Scientist: The target is a bacterial DUF3791 domain-containing protein, and the site is an almost entirely helical surface mixing aromatic and charged side chains. The binder is an antibody Fv.

The target sequence is: MQQEATHIFRAIDDKLMEFVVFAIESAAQKTGIPAPVLYNRLEKVDLITRYLIEGYDMLHTQSREYIADTLIEALDNWERYYKEKEKQS

The starting heavy and light chains are: VH: QVQLVQSGAEVKKPGSSVKVSCKASGGSINNHAISWVRQAPGQGLEYLGWIIPLYGITKYNEKFKGRVTITADKSTSTAYMELSSLRSEDTAVYYCARIMDNFIYPSDDDAYWGQGTMVTVSS VL: DVVMTQSPLSLPVTLGQPASISCRSSQSLSYPSRYAYLYWFQQRPGQSPRRLIYKVSNRDSGVPDRFSGSGSGTDFTLKISRVEAEDVGVYYCMQSLRLTLTFGQGTKLEIK

Predicted structure:
């Protein structure tokens, strides 16, 4: 269970919290990156709330591999986007 | 430069369905969110839903859930919106547009709107 | 849903004068720590809408620099430094913070 996420999860129901944990753990298993590290990276680019929480109804019916793959891809793309914006500033 | 070209105007009876197409040229839309927005005569803009064709991910405005179906054909870079159980208040111009970030592929790319498709629902 | 409220709804302006349009959201659009997901569109009479501004303050290509956007949280502003005749039309704000898009009700800009 991701302890770093407790303040966000206080306001959401158990089903959303289970889904967020499942998605992050699935990505962690696929990448070999520790789940707490992934959580922190995802939070910095707003993928916890904006993608996993807001996207629950479209994502929770998808396969474990689909969820993990799309999450990993989104993380990489958003981190690259922010790095490019920092170079421009 | 991407262009979004929509199918032609339609006149429909209440209770029927309409399917509007939106074909992209000059670039791929498969990894972009393609939104459907309508405008009734003299009114503002109203969101119906969007699709990301590469992933098949859709999100619908809850107001239209059950009546709107959005699909895409990746091979032709074409998105479709179908609205069923038409009523007279569904008379509007229907637009497809690329106007928001894709949650998977952020970008600073310009927005594009289709030319609009007038759908008239009358007895 | 996030409700977007524009003011004024009707904006008569003398040519060459500045114009300012307010957009207020029912929820903060700055929930992502870095960006607010707030957009501005222009619809000239008889035309499709056109995006002017994305993520608060960034102009799309070909949008004149007399258009500028600003704001944060729940309060956002579109400014036109000197109104030209081609600026006649309806202006909409839109949010995409939530995956459901919502538009303001529109501001009709007219030349006096």
């Amino acid at each position: 269970m991701q302890q770093e996420a407790t303040h966000i999860f206080r306001a959401i129901d158990d089903k959303l919290m289970e889904f967020v944990v499942f998605a992050i753990e699935s990505a962690a298993q696929k990448t070999g990156i520790p789940a707490p590290v992934l959580y922190n990276r995802l939070e910095k680019v707003d993928l916890i709330t904006r993608y996993l929480i807001e996207g629950y109804d479209m994502l929770h019916t998808q396969s474990r591999e689909y969820i993990a793959d799309t999450l990993i891809e989104a993380l990489d793309n958003w981190e690259r986007y922010y790095k490019e914006k920092e170079k421009q500033s | 430069q991407v262009q979004l070209v929509q199918s032609g105007a339609e006149v429909k009876k209440p209770g029927s369905s309409v399917k509007v197409s939106c074909k992209a040229s000059g670039g791929s839309i498969n990894n972009h969110a393609i939104s459907w927005v309508r405008q009734a005569p003299g009114q503002g803009l109203e969101y119906l839903g969007w699709i990301i064709p590469l992933y098949g991910i859709t999100k619908y405005n809850e107001k239209f859930k059950g009546r709107v179906t959005i699909t895409a054909d990746k091979s032709t870079s074409t998105a479709y919106m179908e609205l069923s159980s038409l009523r007279s208040e569904d008379t509007a111009v229907y637009y497809c547009a690329r106007i928001m970030d894709n949650f998977i592929y952020p970008s600073d790319d310009d927005a594009y709107w289709g030319q609009g498709t007038m759908v008239t629902v009358s007895s | 849903d996030v409700v977007m409220t524009q003011s004024p709804l009707s904006l008569p302006v003398t040519l060459g004068q500045p114009a300012s349009i307010s957009c207020r959201s029912s929820q903060s659009l700055s929930y992502p720590s870095r960006y607010a997901y707030l957009y501005w569109f222009q619809q000239r009479p008889g035309q499709s809408p056109r995006r002017l501004i994305y993520k608060v303050s960034n102009r799309d290509s070909g949008v004149p620099d007399r258009f500028s956007g600003s704001g944060s949280g729940t309060d956002f502003t579109l400014k036109i430094s000197r109104v030209e005749a081609e600026d006649v039309g309806v202006y909409y704000c839109m949010q995409s913070l939530r995956l459901t898009l919502t538009f303001g009700q529109g501001t009709k800009l007219e030349i006096k």

Numbering runs sequentially along each chain, without an antibody numbering scheme. What kind of evidence do we have?

Colleague: Every structure and binding effect here is a computed prediction rather than a measurement. Binder residues are labelled heavy or light, and all others belong to the target. Each step is compared with the working design, the best variant so far.

Scientist: Heavy Pro106, in CDR-H3, rests against the target's Asn77, Trp78 and Tyr81. What happens with tyrosine in its place?

Colleague: The variant underperforms in silico and is set aside. Tyrosine keeps Trp78 and Tyr81 but loses Asn77, and hydrogen bonds to Glu54 and Arg50 disappear elsewhere. Proline restricts the backbone, which may hold the loop in a shape that fits this helix.

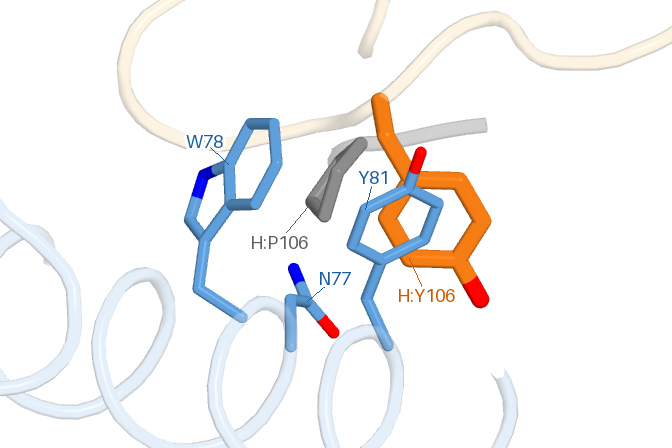
Tyrosine in place of heavy Pro106, with the old side chain gray, the new one orange, and target Asn77, Trp78 and Tyr81 blue. The close-ups each come from a single predicted structure, whose polar contacts are dashed; only those that persist from model to model count as bonds in the text.

Scientist: The next step combines glutamate in place of heavy Asp101, arginine in place of light Pro32 and serine in place of light Leu97. The aspartate grazes Trp78, the proline lies against Asp46, and the leucine's backbone hydrogen-bonds to Arg50. How does it fare?

Colleague: Predicted affinity is higher, and all three mutations enter the working design. Heavy Glu101 reaches Trp78, light Arg32 meets Ile8 and Thr49, and light Ser97 only brushes Arg50 and Glu54. Heavy Lys59 gains contact with Met58, while light Arg34 loses its salt bridge to Glu86. Added packing may help, but this step cannot apportion the credit.

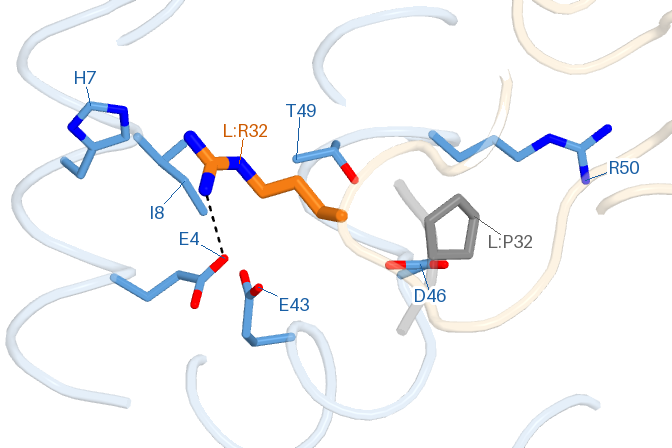
Arginine in place of light Pro32, with target residues including Ile8, Glu43, Asp46 and Thr49.

Scientist: What about aspartate in place of heavy Glu101, reversing just the mutation that leans on Trp78?

Colleague: Predicted affinity is essentially unchanged, and the glutamate stays. The shorter aspartate hardly reaches Trp78, so that contact seems to matter little. The preceding gain probably comes from one or both light-chain mutations.

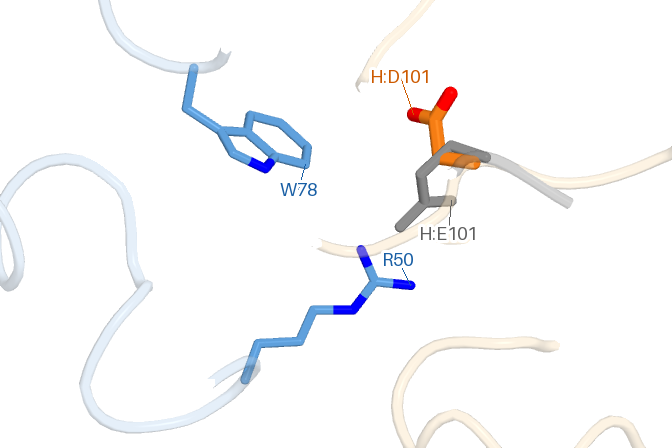
Aspartate in place of heavy Glu101, with target Arg50 and Trp78.

Scientist: Light Tyr37, in CDR-L1, lies against Arg50 and Trp78. What does asparagine do in its place?

Colleague: It underperforms in silico. Asparagine makes no lasting target contact, and the backbone hydrogen bond from light Ser96 to Arg50 goes too. A small amide probably cannot fill the space the aromatic ring occupies.

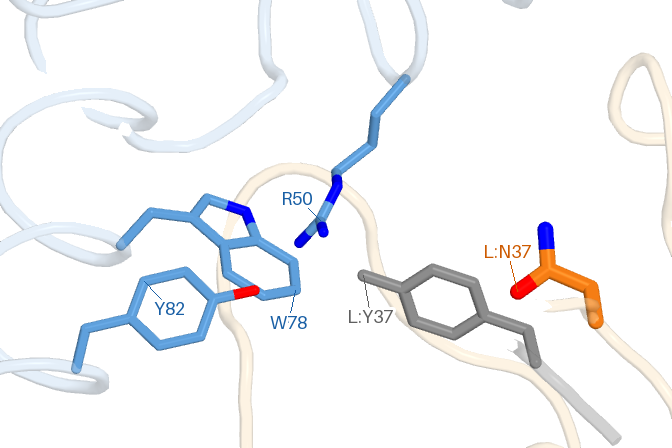
Asparagine in place of light Tyr37, with target Arg50, Trp78 and Tyr82.

Scientist: Now take serine in place of heavy Thr58, leucine in place of heavy Pro106 and valine in place of heavy Asp108. The threonine skims Met58, and the proline meets Asn77, Trp78 and Tyr81. The aspartate sits against Tyr81, hydrogen-bonds to it and forms a salt bridge with Lys85.

Colleague: Predicted affinity is far lower, so none is kept. The binder shifts on the target: serine has no stable contact, leucine retains only Trp78, and valine just grazes Tyr81. Disrupting CDR-H3's hold on this helix is a plausible cause, though no single mutation can be blamed.

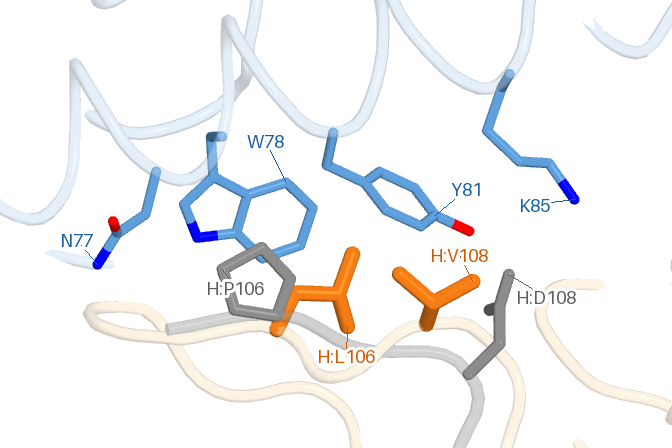
Leucine in place of heavy Pro106 and valine in place of heavy Asp108, with target Asn77, Trp78, Tyr81 and Lys85.

Scientist: And glycine alone in place of heavy Asp108, the partner of Tyr81 and Lys85?

Colleague: That underperforms the working design in silico. Glycine offers neither the hydrogen bond nor the salt bridge, and light Lys55 also loses its hydrogen bond to Tyr81. New contacts between heavy Tyr105 and Glu73 apparently do not make up for the missing carboxylate.

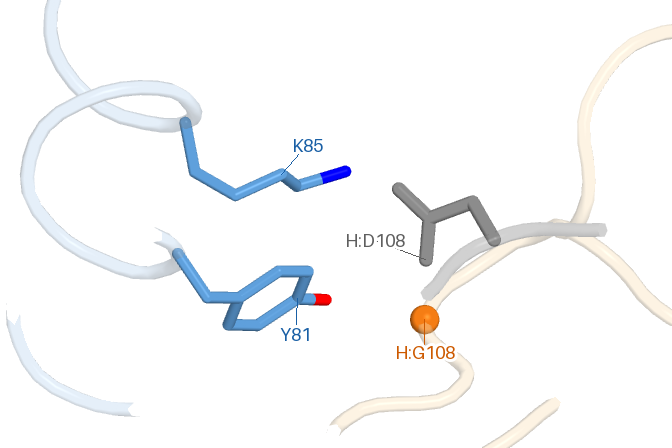
Glycine in place of heavy Asp108, with target Tyr81 and Lys85.

Scientist: How about valine in place of heavy Pro106, against Asn77, Trp78 and Tyr81?

Colleague: The predicted affinity is lower. Valine loses Asn77, as does neighbouring heavy Tyr105, and heavy Glu101 comes away from Trp78. Since both a compact and a bulky replacement fall short, proline's backbone constraint looks more important than its size.

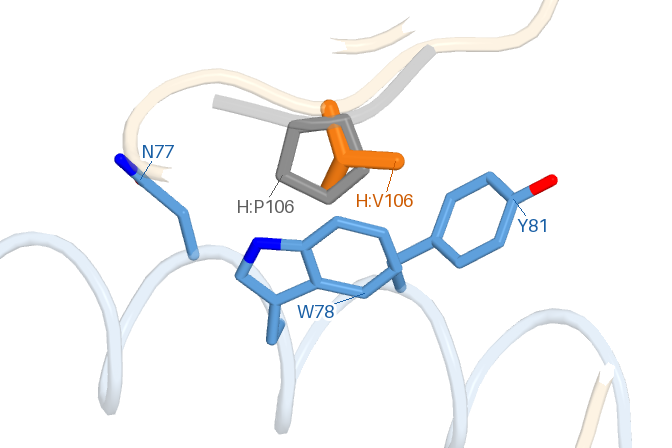
Valine in place of heavy Pro106, with target Asn77, Trp78 and Tyr81.

Scientist: Next door, heavy Ser107 makes only glancing contact with Tyr81. What follows from aspartate in its place?

Colleague: It underperforms by a wide margin in silico. The new aspartate finds no steady partner, heavy Asp108 loses its Tyr81 packing and Lys85 salt bridge, and light Lys55 stops hydrogen-bonding to Tyr81. Light Arg34 gains bonds to Glu43, but an extra negative charge beside heavy Asp108 may distort the loop at greater cost.

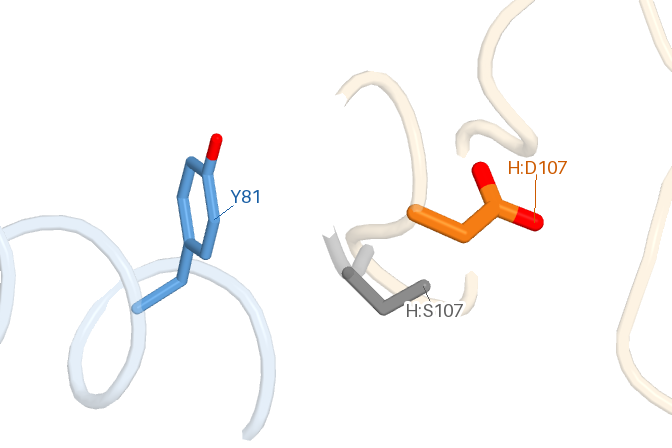
Aspartate in place of heavy Ser107, with target Tyr81.

Scientist: Light Ser33, in CDR-L1, hydrogen-bonds to Asp46 through both backbone and side chain. Suppose methionine takes its place.

Colleague: The two are about level in silico, so serine remains. Methionine gives up those bonds and lies along Asp46, Thr49 and Arg50, while light Arg32 gains a backbone hydrogen bond to Thr49. Gains and losses seem to cancel.

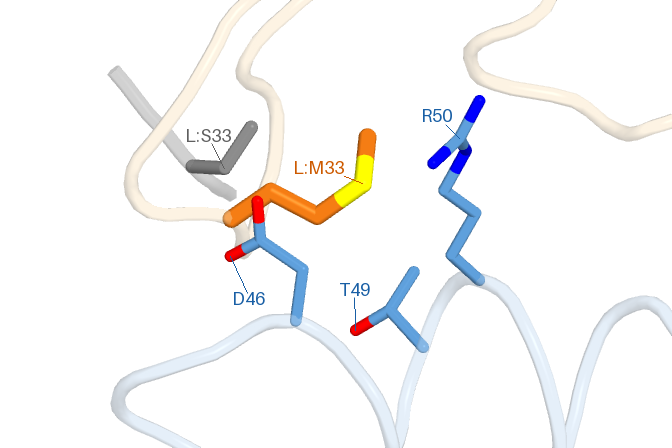
Methionine in place of light Ser33, with target Asp46, Thr49 and Arg50.

Scientist: What about arginine in place of light Tyr37, whose ring meets Arg50 and Trp78?

Colleague: Predicted affinity is much lower. Arginine forms a salt bridge with Glu54, but it loses Trp78 and brings a positive charge close to Arg50. Hydrogen bonds to Tyr66 and Tyr81 vanish elsewhere. Repulsion on top of lost aromatic packing probably outweighs the new bridge.

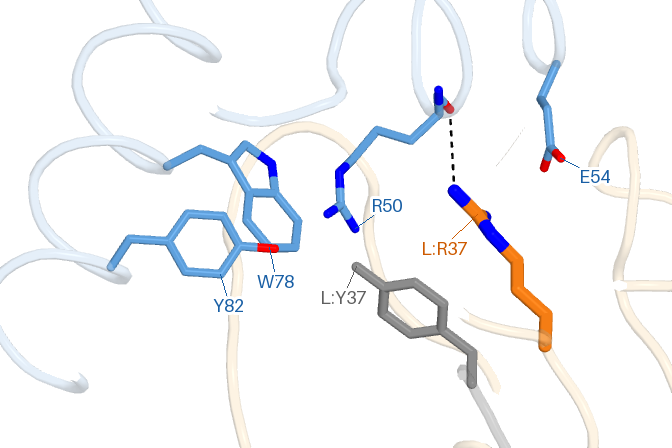
Arginine in place of light Tyr37, with target Arg50, Glu54, Trp78 and Tyr82.

Scientist: Heavy Ile57, in CDR-H2, sits against Met58 and Tyr66. How does leucine do in its place?

Colleague: It outperforms isoleucine in silico and joins the working design. Leucine touches the same residues, while light Arg34 regains its Glu86 salt bridge and heavy Lys59 leaves Met58. Branching farther from the backbone may suit this hydrophobic patch, though the contacts do not settle the reason.

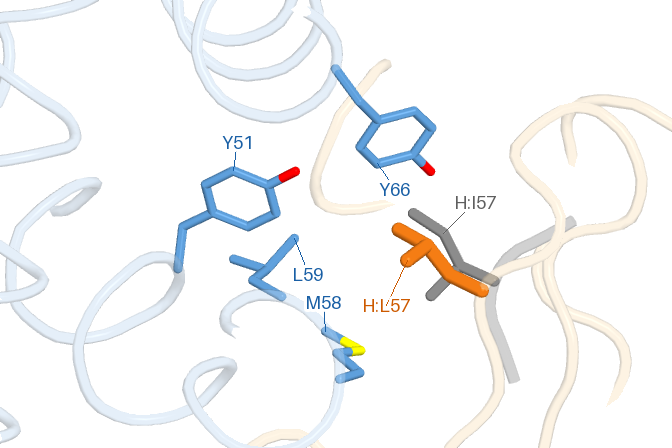
Leucine in place of heavy Ile57, with target Tyr51, Met58, Leu59 and Tyr66.

Scientist: And threonine in place of heavy Ser107, which just brushes Tyr81?

Colleague: Predicted affinity holds steady, and serine is retained. Threonine makes the same faint contact. Set beside the aspartate result, this suggests the position tolerates a small neutral side chain much better than a negative one.

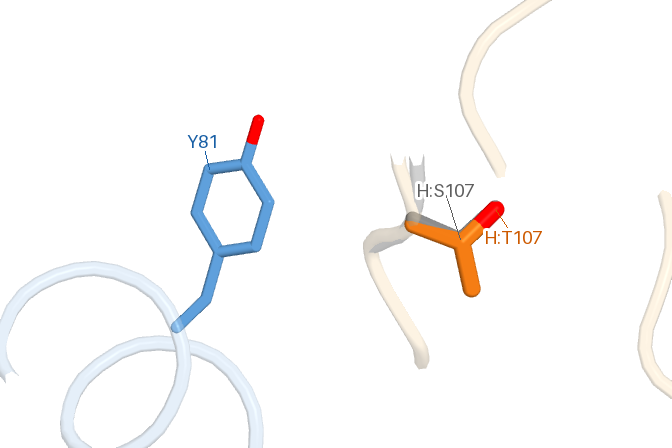
Threonine in place of heavy Ser107, with target Tyr81.

Scientist: What does histidine do in place of light Tyr37, against Arg50 and Trp78?

Colleague: In silico, it underperforms. Histidine touches Arg50 and hydrogen-bonds to it but misses Trp78, and nearby CDR-L1 contacts rearrange, with light Arg32 losing a salt bridge to Glu43. Asparagine, arginine and histidine all lose Trp78, so tyrosine's advantage may lie in spanning both target residues.

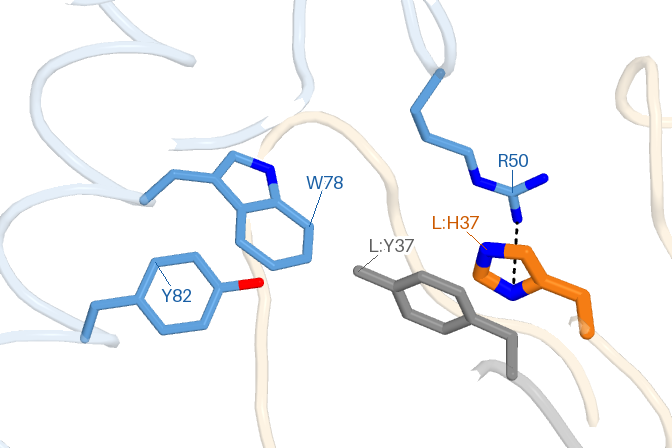
Histidine in place of light Tyr37, with target Arg50, Trp78 and Tyr82.

Scientist: Heavy Phe103, in CDR-H3, contacts Tyr51 and Met58, and its backbone hydrogen-bonds to Trp78. What happens with proline in its place?

Colleague: Predicted affinity is higher, and the mutation is carried forward. Proline keeps the backbone bond while giving up the phenyl ring's contacts. Heavy Lys59 now meets Met58 and heavy Ile104 reaches Thr70, although the Glu86 salt bridge is lost. A stiffer, less bulky loop may let its neighbours settle against the target.

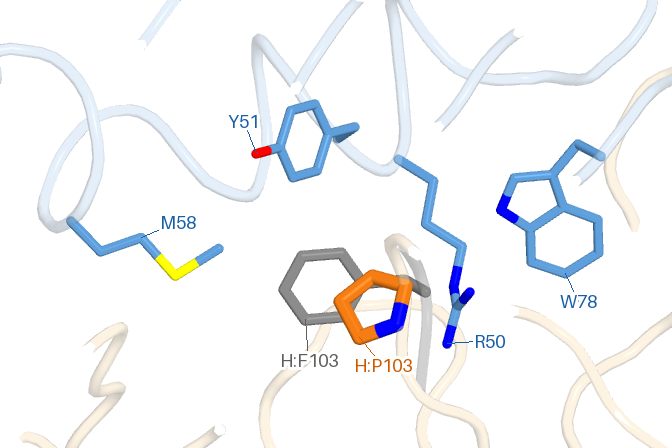
Proline in place of heavy Phe103, with target Arg50, Tyr51, Met58 and Trp78.

Scientist: On that working design, what about valine alone in place of heavy Asp108, which still engages Tyr81 and Lys85?

Colleague: The variant underperforms in silico. Valine holds no steady target contact, though heavy Pro103 picks up Tyr51 and heavy Tyr105 hydrogen-bonds to Glu73. As with glycine, losing the carboxylate's interactions is the likely cost.

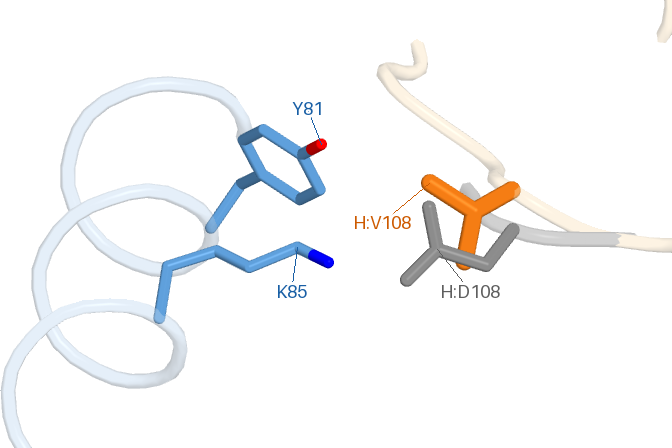
Valine in place of heavy Asp108, with target Tyr81 and Lys85.

Scientist: Light Leu99, in CDR-L3, rests on Arg50 and Glu54. How does valine fare in its place?

Colleague: It gives lower predicted affinity, so leucine stays. Valine touches the same residues, and the contacts leave the difference unexplained.

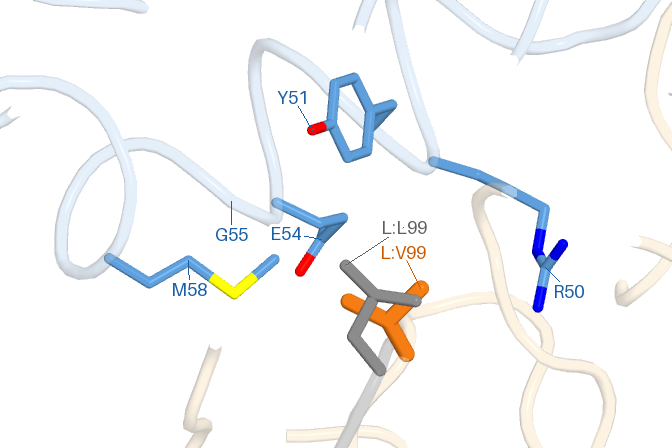
Valine in place of light Leu99, with target Arg50, Tyr51, Glu54, Gly55 and Met58.

Scientist: Beside it, light Arg98 lies against Glu54 and forms a salt bridge with it. What about valine in its place?

Colleague: The two perform comparably in silico, and arginine is kept. Valine preserves the packing without the salt bridge, which suggests this charge pair adds little net benefit.

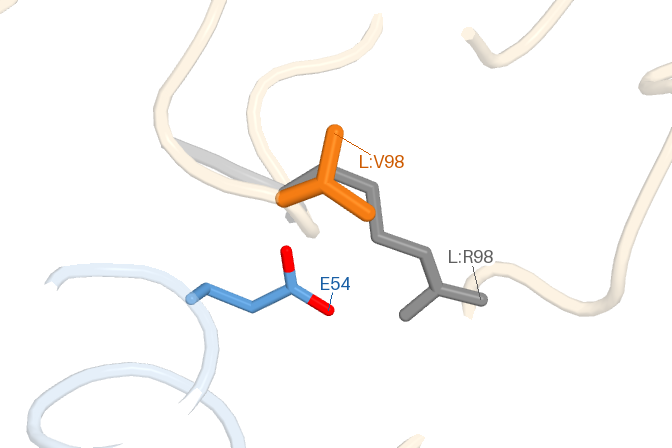
Valine in place of light Arg98, with target Glu54.

Scientist: Which design ranks highest overall?

Colleague: The one carrying heavy Leu57, Glu101 and Pro103 with light Arg32 and Ser97. Its predicted affinity is far higher than the starting design's, and its interface is modelled with confidence.

Its sequences are: VH: QVQLVQSGAEVKKPGSSVKVSCKASGGSINNHAISWVRQAPGQGLEYLGWIIPLYGLTKYNEKFKGRVTITADKSTSTAYMELSSLRSEDTAVYYCARIMENPIYPSDDDAYWGQGTMVTVSS VL: DVVMTQSPLSLPVTLGQPASISCRSSQSLSYRSRYAYLYWFQQRPGQSPRRLIYKVSNRDSGVPDRFSGSGSGTDFTLKISRVEAEDVGVYYCMQSSRLTLTFGQGTKLEIK

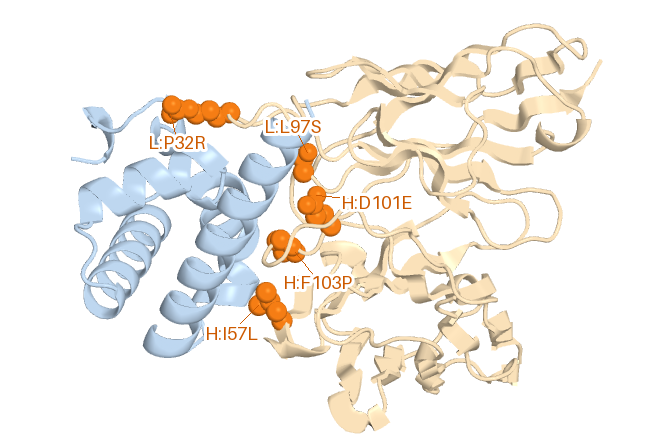
The whole final complex, with the target pale blue, the binder pale orange and side chains that differ from the start as orange spheres.

Scientist: So what does this target want from a binder?

Colleague: The predictions favor a conformationally restrained CDR-H3 along the helix bearing Asn77, Trp78 and Tyr81, with prolines at heavy 103 and 106 and heavy Ile104 supplying hydrophobic contact. Heavy 108 does best as aspartate, pairing with Tyr81 and Lys85, next to a small neutral serine or threonine at heavy 107. In CDR-H2, leucine is preferred over isoleucine at heavy 57, against Met58 and Tyr66.

On the light chain, they favor tyrosine at 37, spanning Arg50 and Trp78, and leucine at 99, against Arg50 and Glu54. Light Arg32 and Ser97 are supported only in combination, while light 33 tolerates methionine and light 98 tolerates valine.

The predictions argue most strongly against a negative charge at heavy 107, a positive charge at light 37 near Arg50, and the combined replacement of heavy Thr58, Pro106 and Asp108. They also disfavor giving up, individually, the proline at heavy 106, the carboxylate at heavy 108 or the tyrosine ring at light 37, and shortening light Leu99.